Mutating an antibody Fv against a SWIM-type domain protein

One aspartate stood out on the target, a SWIM-type domain-containing protein: it projected from a helix to meet an arginine, a lysine and a tyrosine of the starting antibody. All structures and binding effects described here were computed, and only experiments could confirm them.

Target sequence: MDPSLPVIAEELLQEIQKSFRETSQISDELLLALRFVFGTSVVPALDLVDRQSVTRFVSPSGRTVYQVVGSSGKLYTCYASCHFCSCPAFAFSVLRKGDNLVCKHILAIYLSRATGACQEQSISNQHLTALLLPEEK

Starting Fv: VH: QVQLVQSGAEVKKPGASVKVSCKASGYPFEVYAINWMRQAPGQGLEWMGWIRALGDKTKYADKFQGRVTFTLDTSISTAYMELSRLRSDDTAVYYCARPGRLYAKELAYWGQGTLVTVSS VL: DVVMTQSPLSLPVTLGQPASISCRSSQSLLDSKGDNLLHWYLQKPGQSPQLLIYKASNRASGVPDRFSGSGSGTDFTLKISRVEAEDVGVYYCMQALEYPYTFGQGTKLEIK

Folding the sequences together gives this model.
Amino acid sequence: MDPSLPVIAEELLQEIQKSFRETSQISDELLLALRFVFGTSVVPALDLVDRQSVTRFVSPSGRTVYQVVGSSGKLYTCYASCHFCSCPAFAFSVLRKGDNLVCKHILAIYLSRATGACQEQSISNQHLTALLLPEEK
Amino acid sequence: QVQLVQSGAEVKKPGASVKVSCKASGYPFEVYAINWMRQAPGQGLEWMGWIRALGDKTKYADKFQGRVTFTLDTSISTAYMELSRLRSDDTAVYYCARPGRLYAKELAYWGQGTLVTVSS
Amino acid sequence: DVVMTQSPLSLPVTLGQPASISCRSSQSLLDSKGDNLLHWYLQKPGQSPQLLIYKASNRASGVPDRFSGSGSGTDFTLKISRVEAEDVGVYYCMQALEYPYTFGQGTKLEIK
């Protein structure tokens, strides 16, 4: 069973995708709902979307991983299907303190997919395996 | 409901500076650019520039480059415009305004305006 | 800078009659997506400007359908099908394609 967002969070992202498909914009009401549900991750995530920082890597086997370029240029590997990001904010604010539902990188993945801003790139299975390995601690 | 509430009227002498505030409410303050315009008495509108917390971006009209500074205090959802080395032809009503939608350019919500009078 | 030229600058109109305001830009206002970044505002006496029409032809929220915008590229028109007393004020077009954003000189609409 994949870990998933609460139902209301998934419904909100679907409404944003629908709204964006129809109008190419996100209303103030949907933005306020995003802030209510996802908290302090929203503004940083929108910044990452604005900069087109999200890339989806797909292998011939159909496996996927996301890579997000942070504001400093640092790369973060994210697994949206299992609600995971390699960034310090995921470890601290999401896992340990529980202050945020997701980190800004995971939210940027969701918003980039919803708005069609996600970059797409094919990679070899070997490169995908390298991306999936945990960073040395 | 979106509101932009500006600071009160100011009277300044030539050579002074003025700082006008624009307090926002009813929306995610950080994601929209706050634009600044002015309107001299009996005249049309003039765009001065904008500032946006998202992406940490600022744009000044070349005419005001070097005399105007825009700042934000996101903790109180307030934008500021400071104009220095005031001249009598800086007498105008100054407006802040926000776009109607994320990444849009049309100015859908306006503050009530702040009269700045520069006289000796 | 992109120069925005409005005509007429003064527009006396009889209540209930149509009105038309022209706005011409010194260069095309089409962006790469095919949108005309031309916007119309009304400034009623003693008030802040209010958005009427955005991207040449779209009515802003709450704007009556007697207001319509048309045009593309360099030539734009704002039309009021039946002028009402509340329509009195100064109308401005604004381009938002190139910095600095620039406004037309304004068209003062008055009831005869």

Numbering runs sequentially along each chain, and antibody residues are marked heavy or light. That aspartate, target Asp50, formed salt bridges with heavy Arg52 and Lys57. Elsewhere the target offered acidic Asp28 and Asp47, a loop around Gln25, and a hydrophobic surface including Leu31, Leu32, Val43 and Leu46. Each step was compared with the template, the best design up to that point.

Step 1 made heavy Tyr32→Val/Gly100→Pro. In CDR-H1 the tyrosine had hydrogen-bonded to target Asp28 and leaned on Leu31, while the CDR-H3 glycine had no lasting contact. The pair ranked better and became the template. Both new residues only grazed target Asp28, but heavy Tyr103 gained a hydrogen bond to target Asp50. Proline may have stiffened CDR-H3 in a useful shape, although neither mutation was tested alone.

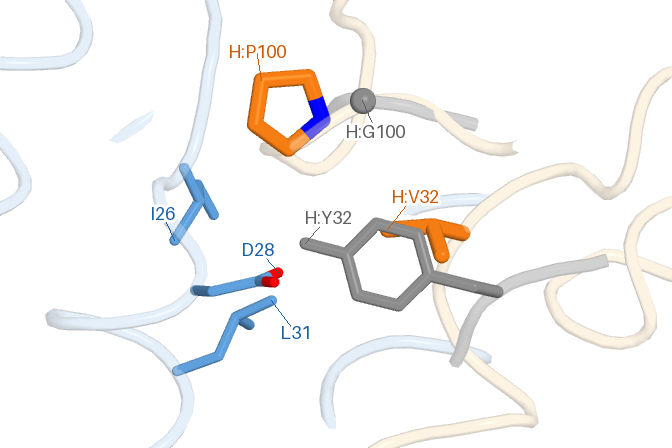
Heavy Tyr32→Val/Gly100→Pro, with old side chains gray, new ones orange, and target Ile26, Asp28 and Leu31 blue. These views use one predicted model apiece and draw its polar contacts as dashes; only those that persist from model to model count as bonds in the text.

Step 2 moved to CDR-H2 with heavy Arg52→Lys/Gly55→Arg. The original arginine had paired with target Asp50, and the glycine backbone had hydrogen-bonded to target Asp47. Predicted binding was far weaker. The complex could not be placed reliably, so a shortened reach to Asp50 and crowding at the glycine were only possible explanations.

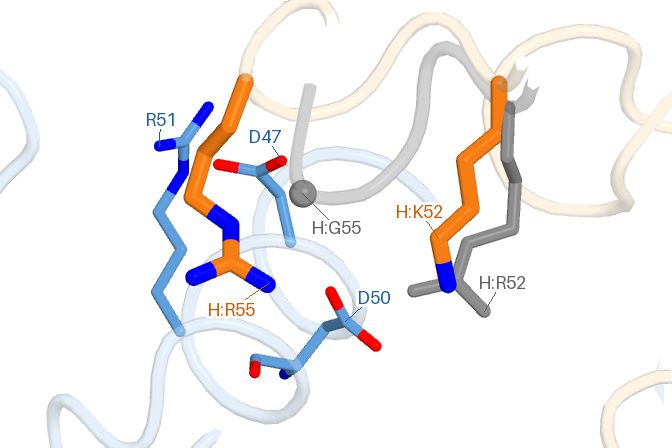
Heavy Arg52→Lys/Gly55→Arg laid onto the template's pose, with target Asp47, Asp50 and Arg51.

In step 3, heavy Arg101→Asp replaced a CDR-H3 residue that had hydrogen-bonded to target Gln25 and lain along Ile26 and Ser27. It scored far below the template, with no dependable binding geometry. The added negative charge, close to target Asp28, may have mattered more than the departure of arginine.

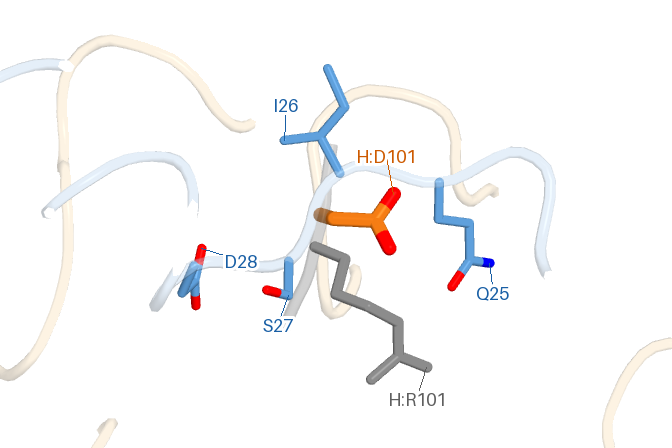
Heavy Arg101→Asp beside target Gln25, Ile26, Ser27 and Asp28.

Step 4 was heavy Leu102→Lys, where the leucine had rested against target Ile26 and shared a main-chain hydrogen bond with it. Computed binding went down. Lysine kept those contacts, reached target Leu46 and formed a salt bridge with Asp50, but heavy Arg52 lost its own bridge there and heavy Gly55 lost its bond to target Asp47. The new charge probably competed for an aspartate that CDR-H2 already served.

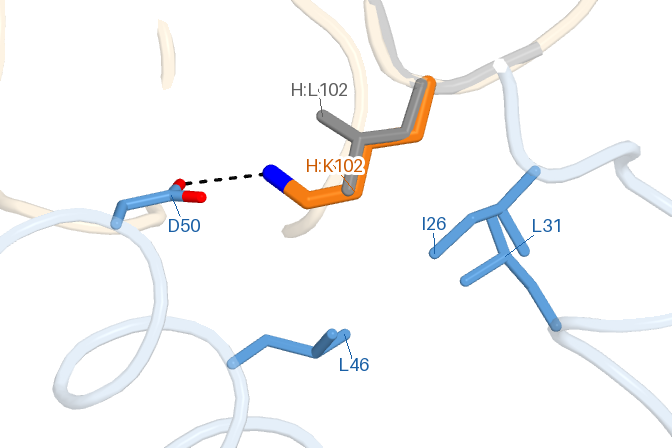
Heavy Leu102→Lys among target Ile26, Leu31, Leu46 and Asp50.

Step 5, heavy Arg101→Tyr/Leu102→Ile, changed both of these neighbors, which together had held the target loop from Gln25 to Ser27. The combination was computed to be strongly unfavorable. No trustworthy arrangement emerged, and this step alone could not divide the blame between the ring and the altered branching.

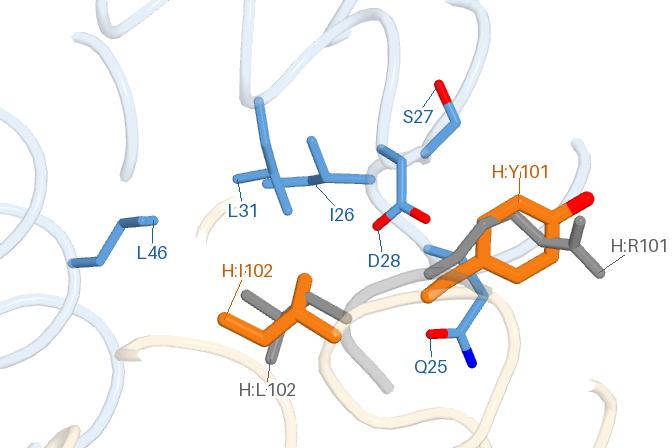
Heavy Arg101→Tyr/Leu102→Ile with target Gln25 through Asp28, Leu31 and Leu46.

Step 6 combined heavy Ala104→Asn/light Lys55→His. The alanine had sat against target Gln25, and the CDR-L2 lysine had brushed target Thr23 and Gln25. The variant ranked far worse, and its placement was uncertain. Asparagine may have been too large for a space suited to a methyl group, though the histidine could also have contributed.

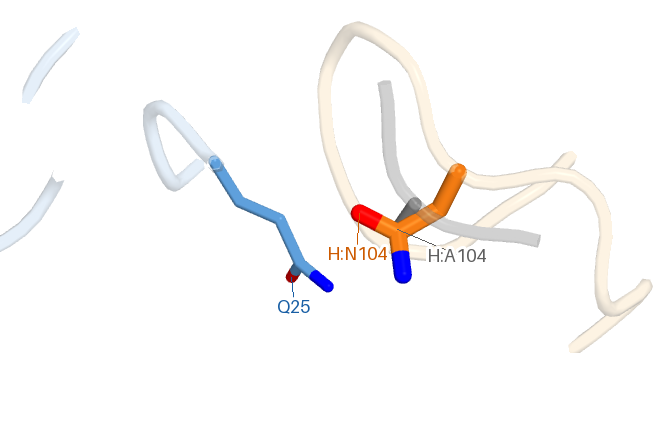
Heavy Ala104→Asn next to target Gln25.

Step 7 took heavy Gly55→Arg alone, at the backbone contact with target Asp47. Computed binding fell steeply, leaving no reliable model of the complex. This mutation was therefore enough to account for step 2. Glycine likely allowed a close approach or a backbone turn that a large side chain could not.

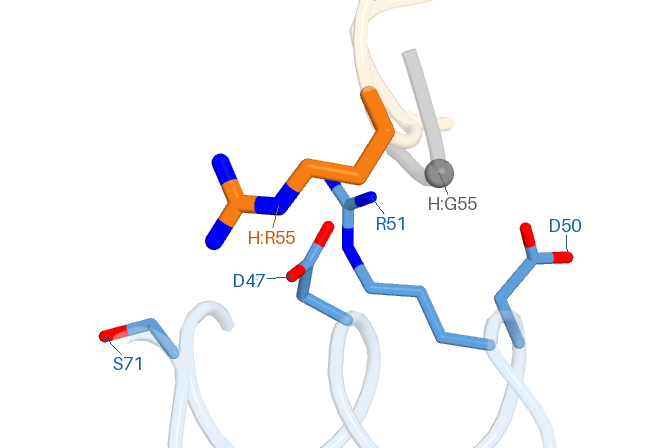
Heavy Gly55→Arg laid onto the template's pose, near target Asp47, Asp50, Arg51 and Ser71.

Step 8 isolated heavy Leu102→Ile, opposite target Ile26. Predicted binding was much weaker, and the antibody found no convincing position. Isoleucine branches right beside the backbone, unlike leucine or lysine, and so may have disturbed the main-chain pairing that both of those supported.

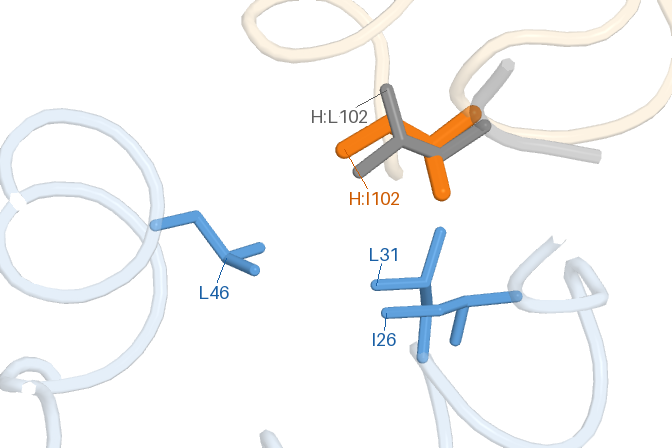
Heavy Leu102→Ile with target Ile26, Leu31 and Leu46.

Step 9 introduced heavy Glu30→Arg/Arg98→Gln. In the template the glutamate only skimmed target Val43, whereas the arginine formed a salt bridge with target Asp28. The pair scored far lower. Without a dependable structure, the plausible causes were removal of that bridge and a new positive charge near target Arg35.

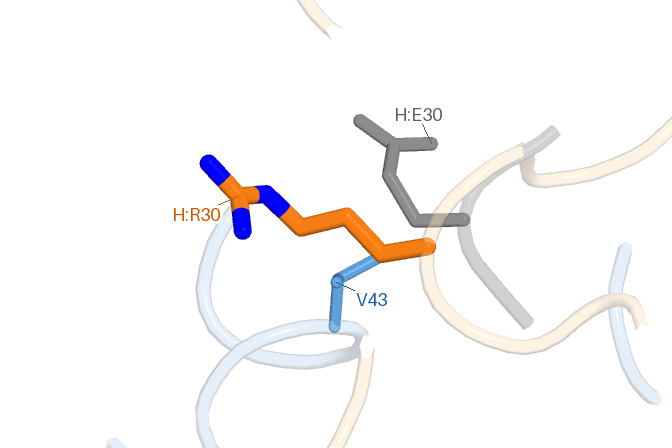
Heavy Glu30→Arg laid onto the template's pose, beside target Val43.

In step 10, heavy Pro28→Ile changed a CDR-H1 residue that had been touching target Leu31. This was computed to be favorable, and the variant became the template. Isoleucine covered target Leu31, Leu32 and Arg35, suggesting that its longer nonpolar side chain buried more of the helix face.

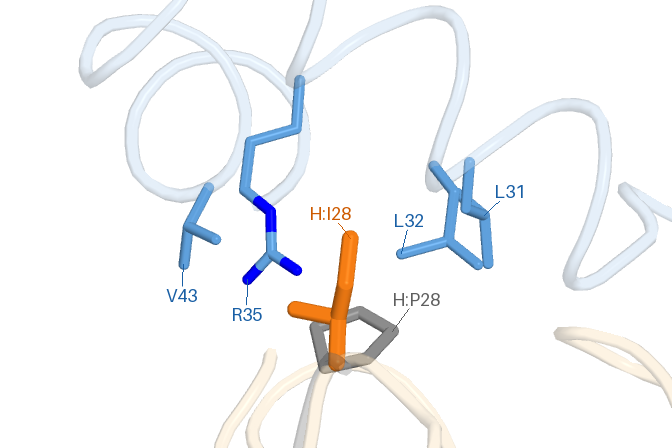
Heavy Pro28→Ile facing target Leu31, Leu32, Arg35 and Val43.

Step 11 made heavy Asp56→Asn/Tyr103→Ile. The aspartate had made glancing contact with target Asp47 and Arg51, while the tyrosine had nestled against target Phe20 and Gln25 and hydrogen-bonded to Asp50. The variant ranked worse. Asparagine had no persistent partner, and isoleucine only brushed target Ser24 and Gln25. Losing the tyrosine's contacts seemed the likelier cause.

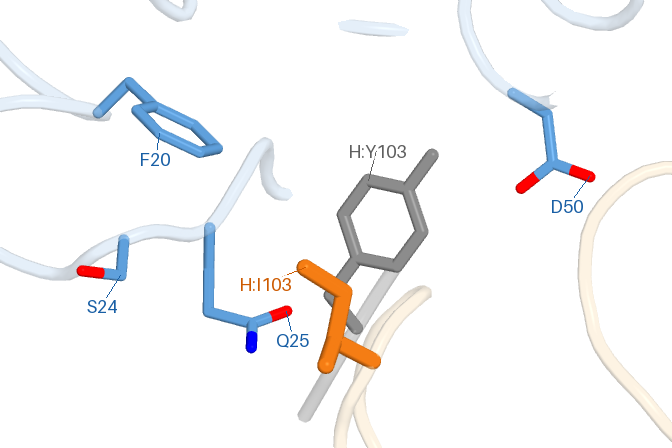
Heavy Tyr103→Ile with target Phe20, Ser24, Gln25 and Asp50.

Step 12, heavy Tyr103→Phe, removed just the hydroxyl from that partner of target Asp50. It scored far below the template. The ring still met target Phe20 and now touched Ile26, but the hydrogen bond was gone, as was the contact between heavy Leu54 and target Asp50. Nonpolar contact apparently could not replace the polar anchor.

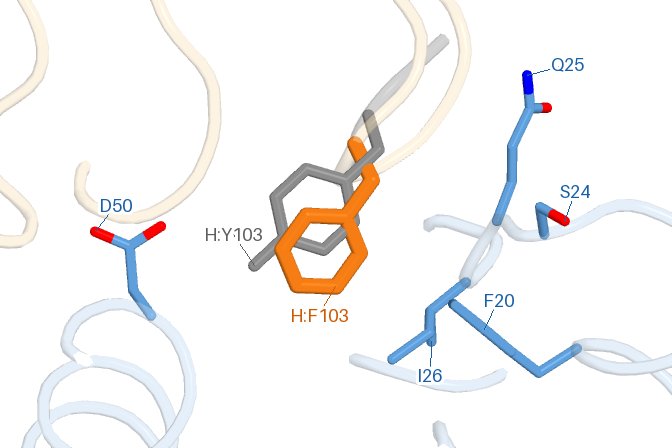
Heavy Tyr103→Phe among target Phe20, Gln25, Ile26 and Asp50.

Step 13 tried heavy Ile28→Tyr, where isoleucine had spanned target Leu31, Leu32 and Arg35. Predicted binding was weaker. Tyrosine kept the leucines but lost the arginine, and heavy Val31 came away from target Leu31 and Leu46. The ring may have been too bulky here for CDR-H1 to sit flush.

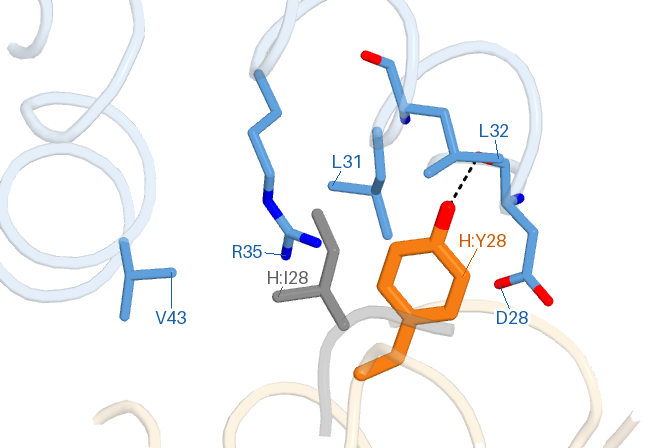
Heavy Ile28→Tyr facing target Leu31, Leu32 and Arg35.

Step 14 reversed a charge with heavy Asp56→Lys, at the fringe of target Asp47 and Arg51. Computed binding was essentially unchanged, and the template stayed. Lysine made no lasting contact, as might be expected of a position facing mostly solvent.

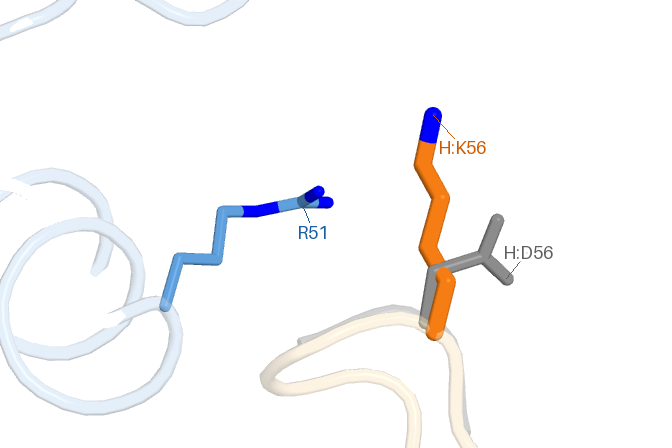
Heavy Asp56→Lys near target Arg51.

In step 15, heavy Tyr103→Leu replaced the residue linking target Phe20, Gln25 and Asp50. It ranked far worse. Leucine retained only Phe20, and heavy Leu102 no longer nestled against target Ile26. Every replacement for the tyrosine had lost the Asp50 bond, pointing again to the hydroxyl, though the contacts did not explain why step 11 suffered less.

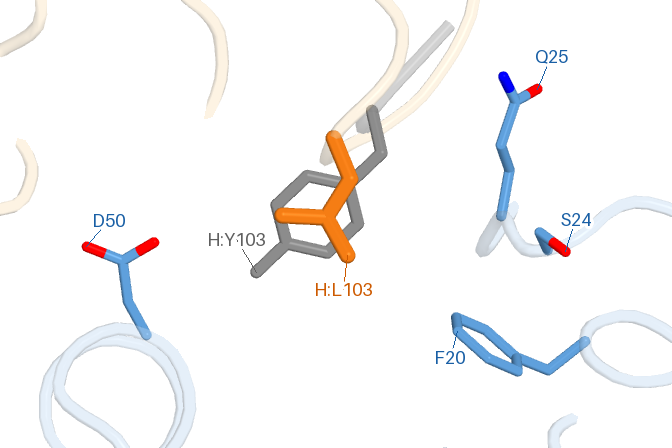
Heavy Tyr103→Leu with target Phe20, Ser24, Gln25 and Asp50.

Step 16 placed heavy Gly55→Tyr at the backbone bond to target Asp47. The mutation was computed to be highly unfavorable, and the binding geometry was unresolved. Since a neutral ring fared like arginine, the difficulty was probably size or backbone shape rather than charge.

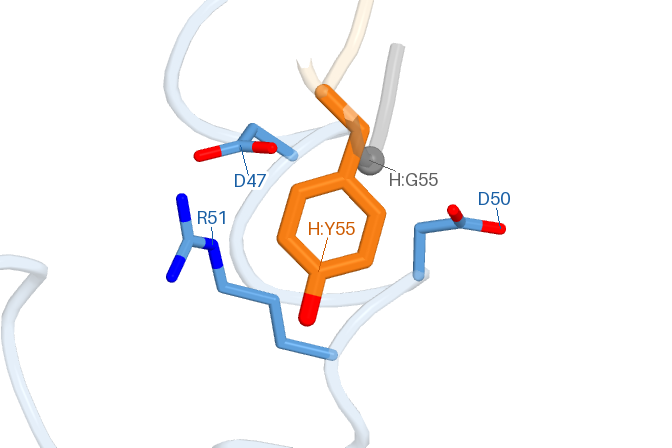
Heavy Gly55→Tyr beside target Asp47, Asp50 and Arg51.

Step 17 paired heavy Tyr27→Trp/Arg101→Gly. The CDR-H1 tyrosine had scarcely reached target Asp28, and the arginine had run along target Gln25 to Ser27. Predicted binding was far stronger, making this the template. Tryptophan spread over target Leu31, Leu32, Arg35, Val42 and Val43, while heavy Ile28 traded target Arg35 for Asp28. The backbones of heavy Gly101 and Pro100 both hydrogen-bonded to target Asp28. Burial of the indole and a closer approach of CDR-H3 may each have helped, but their shares could not be separated.

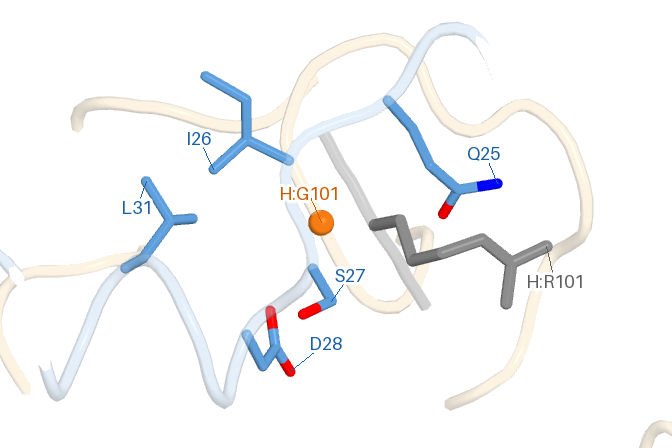
Heavy Arg101→Gly with target Gln25 through Asp28 and Leu31.

The best design overall carried heavy Tyr27→Trp/Pro28→Ile/Tyr32→Val/Gly100→Pro/Arg101→Gly with an unchanged light chain. It ranked far better than the start, and its interface was modelled with confidence.

Final Fv: VH: QVQLVQSGAEVKKPGASVKVSCKASGWIFEVVAINWMRQAPGQGLEWMGWIRALGDKTKYADKFQGRVTFTLDTSISTAYMELSRLRSDDTAVYYCARPPGLYAKELAYWGQGTLVTVSS VL: DVVMTQSPLSLPVTLGQPASISCRSSQSLLDSKGDNLLHWYLQKPGQSPQLLIYKASNRASGVPDRFSGSGSGTDFTLKISRVEAEDVGVYYCMQALEYPYTFGQGTKLEIK

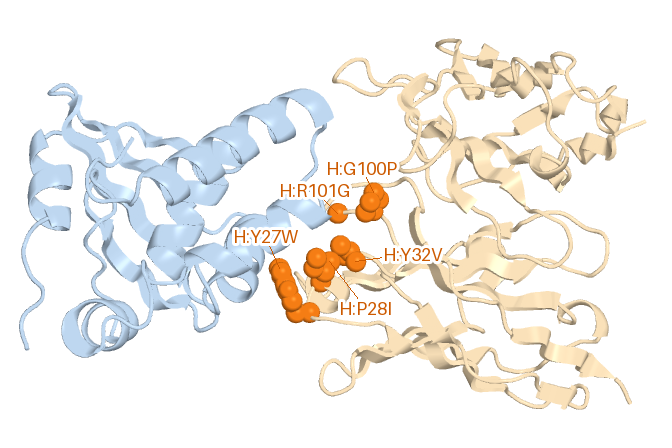
The whole final complex, with the target pale blue, the antibody pale orange, and side chains that differ from the start as orange spheres.

For this target, the predictions favored nonpolar cover over the helical surface around Leu31, Leu32 and Val43, supplied by tryptophan at heavy 27 and isoleucine at heavy 28. They also favored specific partners for the target's aspartates. Asp28 took heavy Arg98 and the backbone of heavy Pro100 and Gly101, Asp47 took the backbone of heavy Gly55, and Asp50 took heavy Arg52, Lys57 and the hydroxyl of Tyr103. Along the target loop, the preferred arrangement kept heavy Leu102 paired with Ile26 and small heavy Ala104 against Gln25, with the untested light Lys33 bonding to target Arg21 and Ser24.

On the heavy chain, the predictions argued against bulk at 55, tyrosine at 28, aspartate at 101, isoleucine or lysine at 102, and purely nonpolar replacements at 103, while position 56 tolerated a charge reversal. Even conservative swaps were predicted to be costly where a hydrogen bond appeared to depend on the exact side chain.